Designing a minibinder for the MATH domain of ubiquitin carboxyl-terminal hydrolase 7

The binder covers a patch of strands and adjoining loops, where exposed aromatic side chains lie among acidic and basic ones. This surface belongs to the MATH domain of rat ubiquitin carboxyl-terminal hydrolase 7. All structures and binding changes described here are computational predictions, not experimental observations.

Target sequence: EATFQFTVERFSRLSESVLSPPCFVRNLPWKIMVMPRFYPDRPHQKSVGFFLQCNAESDSTSWSCHAQAVLKIINYRDDDKSFSRRISHLFFHKENDWGFSNFMAWSEVTDPEKGFIDDDKVTFEVFV

Starting binder, 64 residues: QPPSEADEEDRRRRFRALAEQLARRKEGGKLTEADRRRLARAERAFEDGPYSTRLLRLYDRLMQ

The predicted pose of the binder on its target:
């Protein structure tokens, strides 16, 4: 059971997925994965993808971990306005990540009046 | 009433099955525009539920 954060800098320029450094929980490495997402039938809409990854660099096929987690984008002005979603998943080598391709609207996260972005940085948090 | 967890899992399963079906048919070419619209509609149907990036990578390949 742990909480870890990953701050993505130059967030408005993010064009491909990024991975956090690992945080070890229950002797397994966990990473935050963040990416921009566009949808073909909604080309003017953009979203923030937010996934939790476990043990993806291992060649082992014999590990597994059932975990519940809270994925949160931090509101630095007021934590009561931070936005979170819960997951429950059996992580193993064939399904080593779990999350949301549309965690929040991009326009909401990047709105300077909403409190999620400061100096073009956005902080992601996982409690696992 | 919000959709149940079982309903969301069923929608994810159907999306995965459709994507795998279309991947098998794509051999040697791109999907038809009708297939692309069908896949996009299926993806929209579970956007509030969680899934793995493995499905996203498959989706992205098919939509290229």
């Amino acid at each position: 059971e742990a909480t870890f954060q990953f701050t993505v800098e130059r967030f408005s320029r993010l064009s491909e997925s990024v991975l956090s450094p690992p945080c070890f929980v229950r002797n397994l490495p966990w990473k935050i994965m963040v990416m921009p997402r566009f949808y073909p039938d909604r080309p003017h809409q953009k979203s923030v993808g937010f996934f939790l990854q476990c043990n993806a660099e291992s060649d082992s096929t014999s590990w597994s971990c059932h975990a519940q987690a809270v994925l949160k984008i931090i509101n630095y002005r007021d934590d009561d306005k931070s936005f979170s979603r819960r997951i429950s998943h059996l992580f193993f080598h064939k399904e080593n990540d779990w999350g949301f391709s549309n965690f929040m609207a991009w326009s909401e996260v990047t709105d300077p009046e909403k409190g999620f972005i400061d100096d073009d940085k956005v902080t992601f948090e996982v409690f696992v | 009433q919000p959709p149940s967890e079982a309903d969301e899992e069923d929608r994810r399963r159907r999306f995965r099955a459709l994507a795998e079906q279309l991947a098998r048919r794509k051999e040697g070419g791109k999907l038809t525009e009708a297939d692309r619209r069908r896949l996009a509609r299926a993806e929209r149907a579970f956007e509030d539920g969680p899934y793995s990036t493995r499905l996203l990578r498959l989706y992205d390949r098919l939509m290229q």

The binder meets the target through three helices and the loop between helices 2 and 3. Each variant is built on the best design so far and compared with it.

What happens when Tyr51Trp puts a larger ring in the binder's loop?

Result: The mutation is predicted to be tolerated, with no clear gain, and is not kept. Like tyrosine, tryptophan makes a backbone hydrogen bond with target Gly99, and it both touches and hydrogen-bonds to target Ser101.

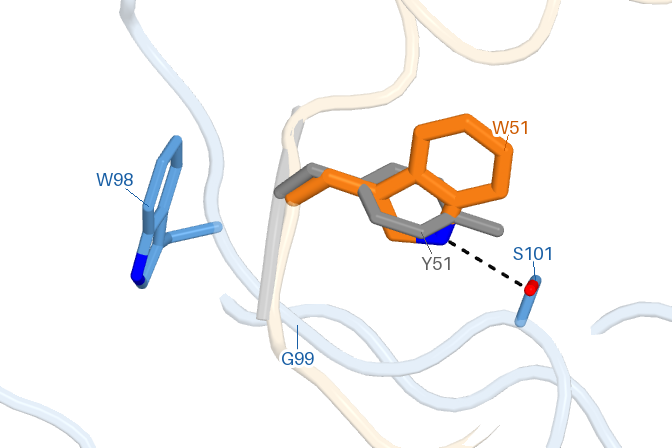
Tyr51Trp beside target Trp98, Gly99 and Ser101, with the old side chain gray, the new one orange and target residues blue. Here and below, any dashes link polar atoms that lie close in one sampled model; the description keeps to bonds found in a majority of the models.

How does Glu43Ser+Tyr51Pro+Ser52Val+Leu56Tyr fare, changing the loop and both flanking helices?

Result: It is a far poorer predicted binder, and cannot be placed reliably on the target. The original residues reach target Arg42, Gly99, Glu95 and Phe51, among others. Proline lacks an amide hydrogen and might disrupt the backbone pairing with Gly99, but any of the four mutations could contribute.

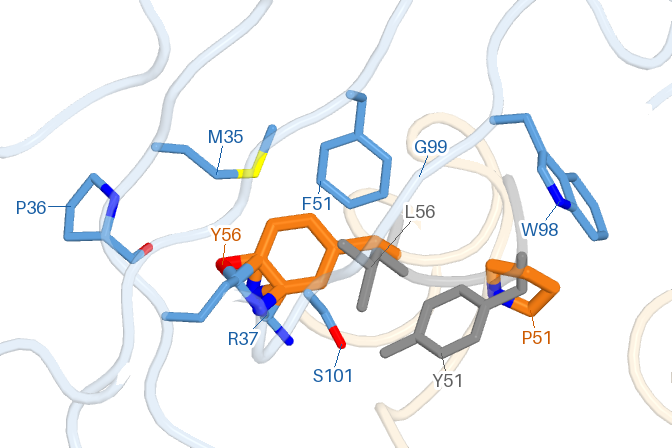
Leu56Tyr and Tyr51Pro with target Arg37, Phe51, Gly99 and Ser101.

What does Arg12Thr do in helix 1?

Result: It is neutral in silico and is not adopted. Binder Arg12 rests against target Trp98, whereas threonine only grazes the ring, so that packing seems dispensable in this design.

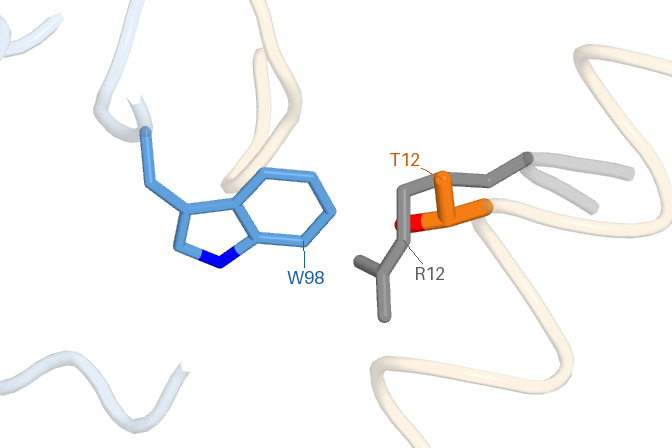
Arg12Thr next to target Trp98.

What should we expect from Gly49Lys+Asp60Ser, in the loop and helix 3?

Result: The pair is predicted to be severely damaging, leaving no dependable bound structure. Serine lacks the charge with which binder Asp60 forms a salt bridge to target Arg37, and lysine replaces a glycine lying just beside target Gly99 and Phe100. Either change could be responsible.

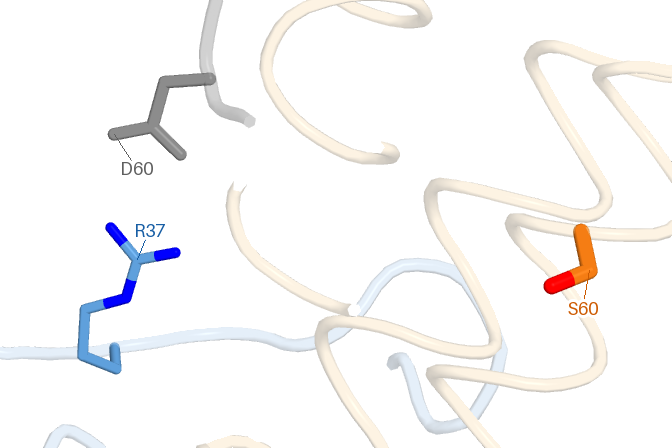
Asp60Ser near target Arg37, with the variant superimposed on the earlier design's pose.

Suppose helix 3 carries Tyr59Trp+Asp60Leu?

Result: This variant is predicted to bind more weakly. Neither aromatic at position 59 stays in contact with the target, and leucine merely brushes target Arg37. Losing the salt bridge is a plausible cause, though it is not isolated here.

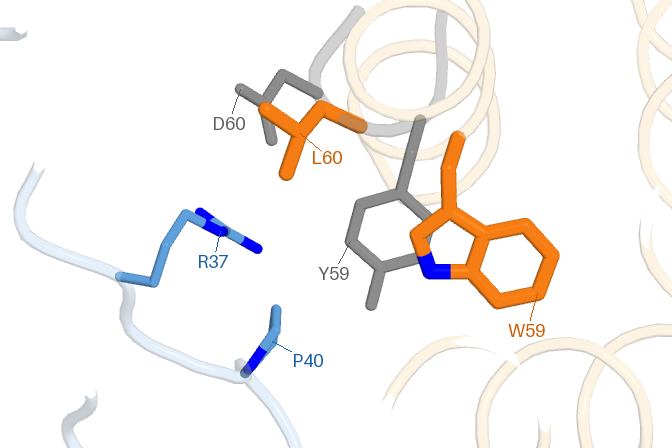
Asp60Leu and Tyr59Trp with target Arg37 and Pro40.

How does a small hydrophobic residue serve in helix 1, with Arg12Val?

Result: It is level with the starting design by the score, and is not kept. Like threonine, valine gives up most of the contact with target Trp98. Binder Arg44 also comes near the similarly charged target Arg42, without an evident net cost.

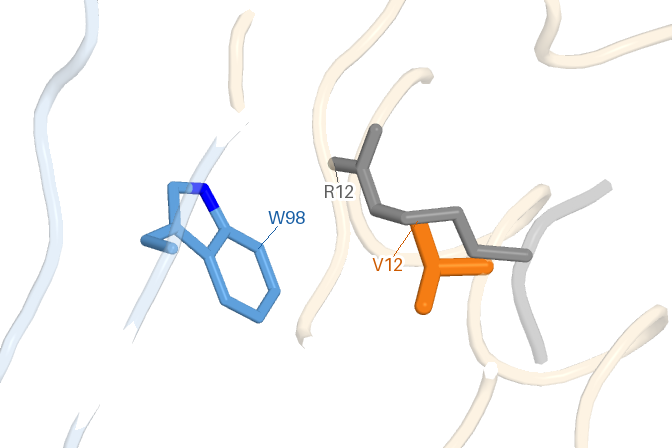
Arg12Val next to target Trp98.

What follows from Arg16Asn+Tyr51Leu+Thr53Tyr+Leu56Trp, which alters helix 1 and the loop and adds two rings to helix 3?

Result: It underperforms in silico. The new rings reach target Met35, and the tyrosine also reaches Met33, but polar contacts disappear. Gone are the side-chain hydrogen bonds from binder positions 51, 52 and 53 to target Ser101, Glu95 and Asp97, and the salt bridges from positions 16 and 60 to target Glu95 and Arg37. The added packing apparently fails to compensate.

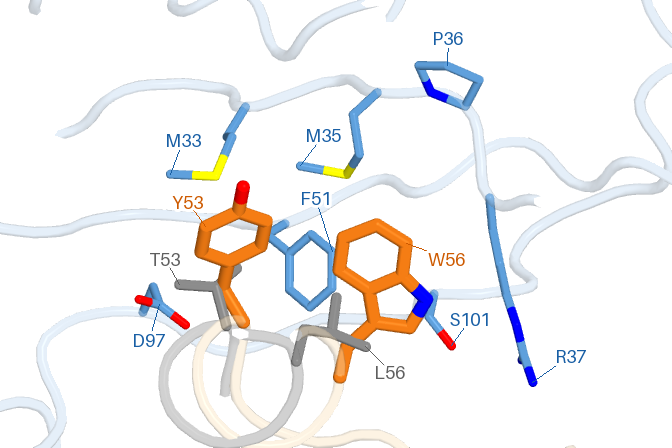
Thr53Tyr and Leu56Trp with target Met33, Met35, Arg37, Phe51 and Asp97.

What does one extra methylene do in helix 3, with Asp60Glu?

Result: The mutation is predicted to be advantageous, and this becomes the best design so far. Both acids form a salt bridge with target Arg37, so the longer one may simply reach it with less strain. The gain comes even though binder Arg44 now sits close to target Arg42.

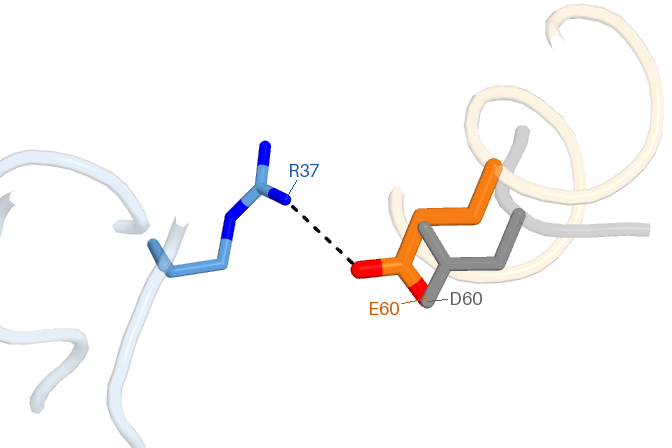
Asp60Glu facing target Arg37.

With Glu60 in place, how does Glu43Ser+Arg44Gln+Glu47Asp+Tyr59Ile compare?

Result: It is inferior by the score. Glutamine in helix 2 removes the positive charge beside target Arg42, but all four new residues lack lasting target contacts, giving up light touches on Arg37, Tyr39, Asn102 and their neighbours. Binder Thr53 and Met63 also leave target Met33 and Pro40. These small losses may add up.

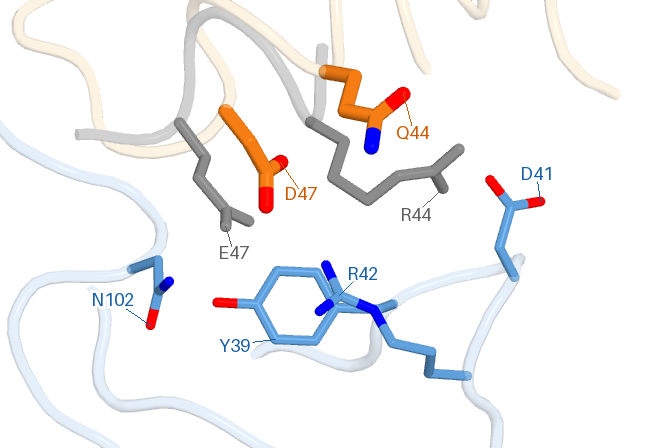
Arg44Gln and Glu47Asp with target Tyr39, Asp41, Arg42 and Asn102.

What about an uncharged amide in helix 1, with Arg12Gln?

Result: This is a poorer predicted binder. Glutamine keeps little of arginine's contact with target Trp98. Threonine and valine lose that contact without penalty in the starting design, however, so it does not explain the drop.

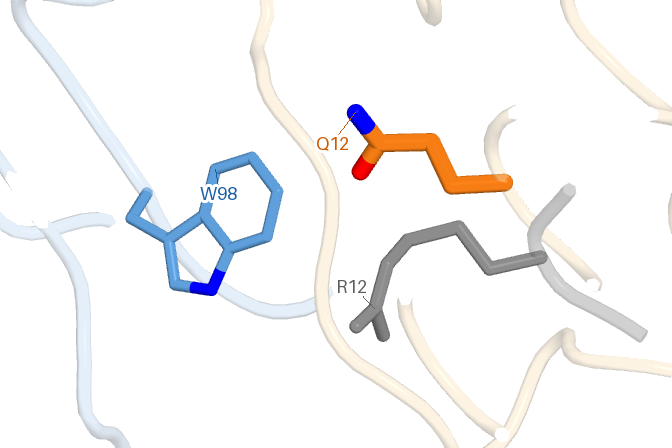
Arg12Gln next to target Trp98.

Does adding a hydroxyl to helix 2, with Ala40Ser, matter?

Result: Predicted binding is essentially unchanged, and alanine stays. Serine hydrogen-bonds to target Asp41, where alanine has no regular partner. Such a bond may only repay the cost of displacing water.

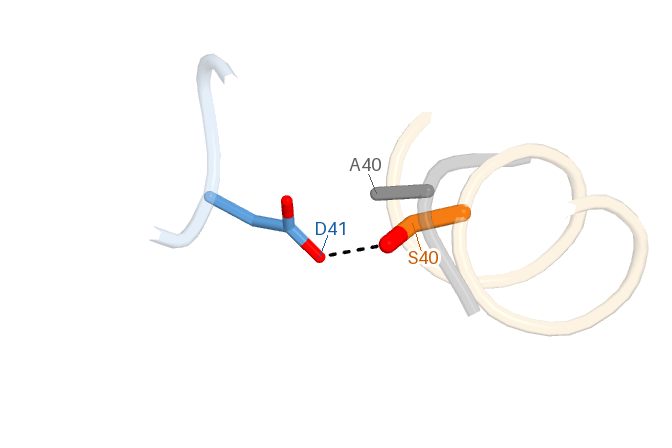
Ala40Ser beside target Asp41.

What if Tyr51Val puts a small branched side chain in the loop?

Result: The mutation is predicted to be damaging. The backbone bond to target Gly99 survives, but the contacts with Ser101 vanish. Binder Pro50, Thr53 and Met63 lose packing against target Gly99, Met33 and Pro40, and binder Glu43 approaches another acid, target Asp41. Both looser packing and repulsion could contribute.

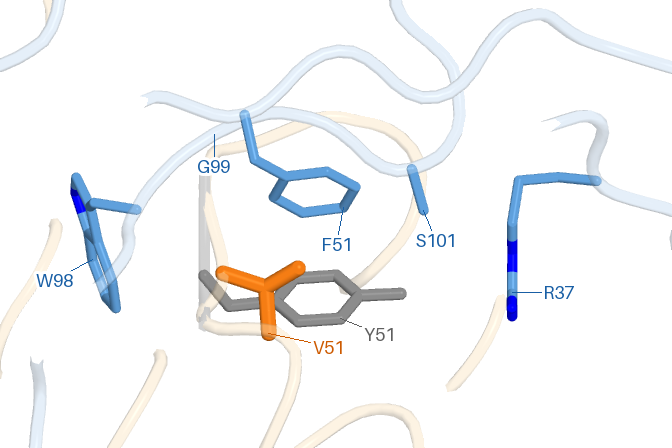
Tyr51Val with target Arg37, Phe51, Trp98, Gly99 and Ser101.

How does Arg12Gln+Glu43Leu+Glu47Asp+Tyr51Val behave as a set?

Result: It is predicted to bind far more tightly and becomes the best design so far, although Arg12Gln and Tyr51Val each underperform alone. In the loop, Asp47 forms a salt bridge with target Arg42 and a backbone hydrogen bond to Asn102, which Glu47 hardly reaches. Gln12 lies against target Trp98, Val51 retains the Gly99 bond, and binder Glu5 gains hydrogen bonds to target His66 and Ser88.

Leu43 has no persistent target contact, but it removes the acid that approaches target Asp41 when Tyr51Val stands alone. The combination may let the binder settle differently, and no single mutation can take the credit.

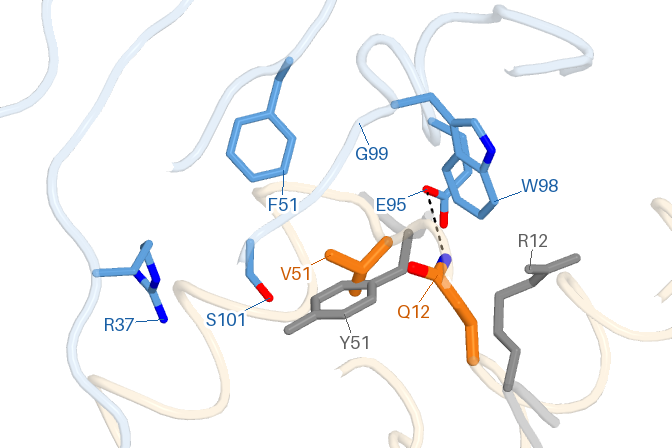
Tyr51Val and Arg12Gln with target Glu95, Trp98, Gly99 and Ser101.

What comes of swapping neighbours where the loop enters helix 3, with Ser52Thr+Thr53Ser?

Result: The swap is predicted to be tolerated, but is not carried forward. Ser53 preserves threonine's contacts with target Phe51 and Asp97. Position 52 trades its hydrogen bond to target Glu95 for bonds to the side chain and backbone of Asp97, while binder Arg54 loses its salt bridge to Glu95.

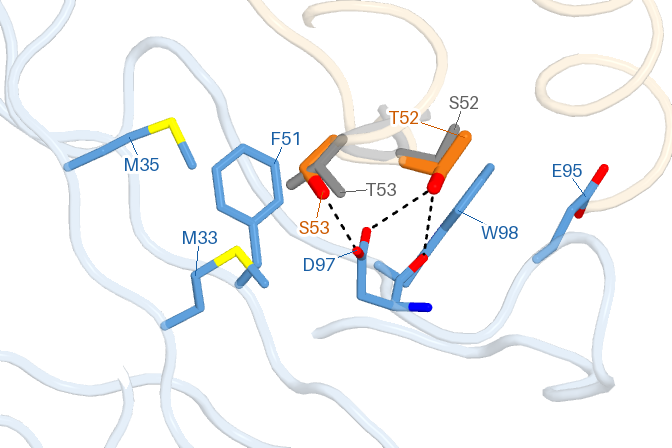
Thr53Ser and Ser52Thr with target Phe51, Glu95, Asp97 and Trp98.

And Ser52Thr alone?

Result: It too is neutral by the score and is set aside. Thr52 again bonds to target Asp97 while staying against Trp98, and binder Arg54 moves from target Glu95 to His93 and Lys94. Gains and losses appear to balance.

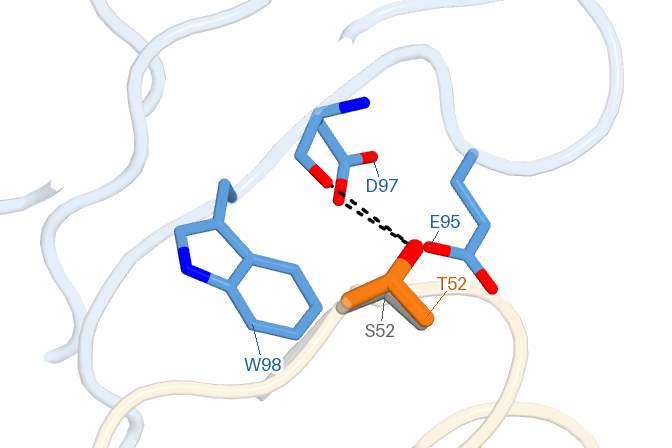
Ser52Thr with target Glu95, Asp97 and Trp98.

Where does Glu5Gln+Ala40Met+Asp47Ser+Pro50Val lead, spanning helices 1 and 2 and the loop?

Result: It underperforms by a wide margin in silico. Gln5 keeps target Ser88 but loses His66, and Ser47 touches target Tyr39 and Asn102 without the salt bridge to Arg42. Met40 adds contact with target Asp41, while Val50 still covers Trp98 and Phe100. The lost polar contacts, or the loss of proline's rigidity, could account for the decline.

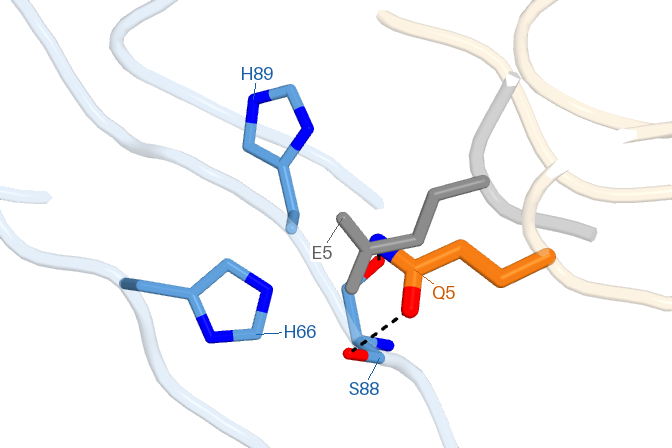
Glu5Gln with target His66, Ser88 and His89.

What happens with Gly49Phe+Ser52Thr in the loop?

Result: The pair outperforms the best design so far in silico and is kept. Thr52 makes its familiar bonds to target Asp97, and binder Arg44 and Arg54 settle against target Arg42 and Lys94. Since Ser52Thr alone is neutral, Gly49Phe appears to matter, by itself or together with threonine. Yet phenylalanine, like glycine, only skims target Gly99 and Phe100, so its direct contacts do not explain the gain.

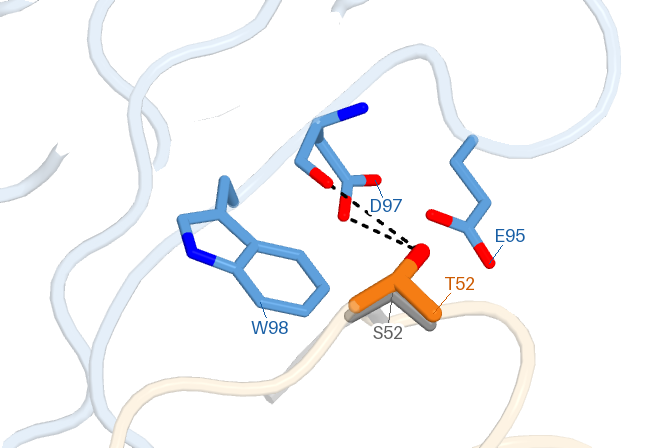
Ser52Thr beside target Glu95, Asp97 and Trp98.

This variant is the best overall, carrying Arg12Gln+Glu43Leu+Glu47Asp+Gly49Phe+Tyr51Val+Ser52Thr+Asp60Glu. It is a far better predicted binder than the starting design, and its interface is modelled with confidence.

Final binder: QPPSEADEEDRQRRFRALAEQLARRKEGGKLTEADRRRLARALRAFDDFPVTTRLLRLYERLMQ

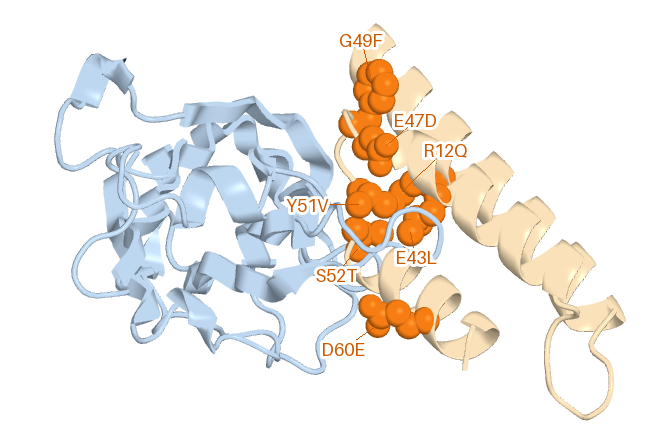
The final complex, with the target pale blue, the binder pale orange and side chains that differ from the start as orange spheres.

What, then, does this target want? The predictions favor a binder loop lying along the target strand from Asp97 to Phe100. Binder Pro50 covers the aromatic rings, position 51 pairs its backbone with Gly99, and small hydroxyl residues at 52 and 53 hydrogen-bond to nearby target acids. Position 51 accepts tyrosine or tryptophan, while valine is favored only with accompanying mutations.

Around this core, they favor acids on the binder: Glu60 for target Arg37, Asp47 for Arg42, and Glu5 for His66 and Ser88. Binder Leu56 supplies hydrophobic contact with target Phe51, and Gln12, Leu43 and Phe49 belong to the favored combinations. The predictions disfavor variants that strip away those acids, put proline at 51, or bring large rings to 53 and 56, although each warning rests on several mutations made together.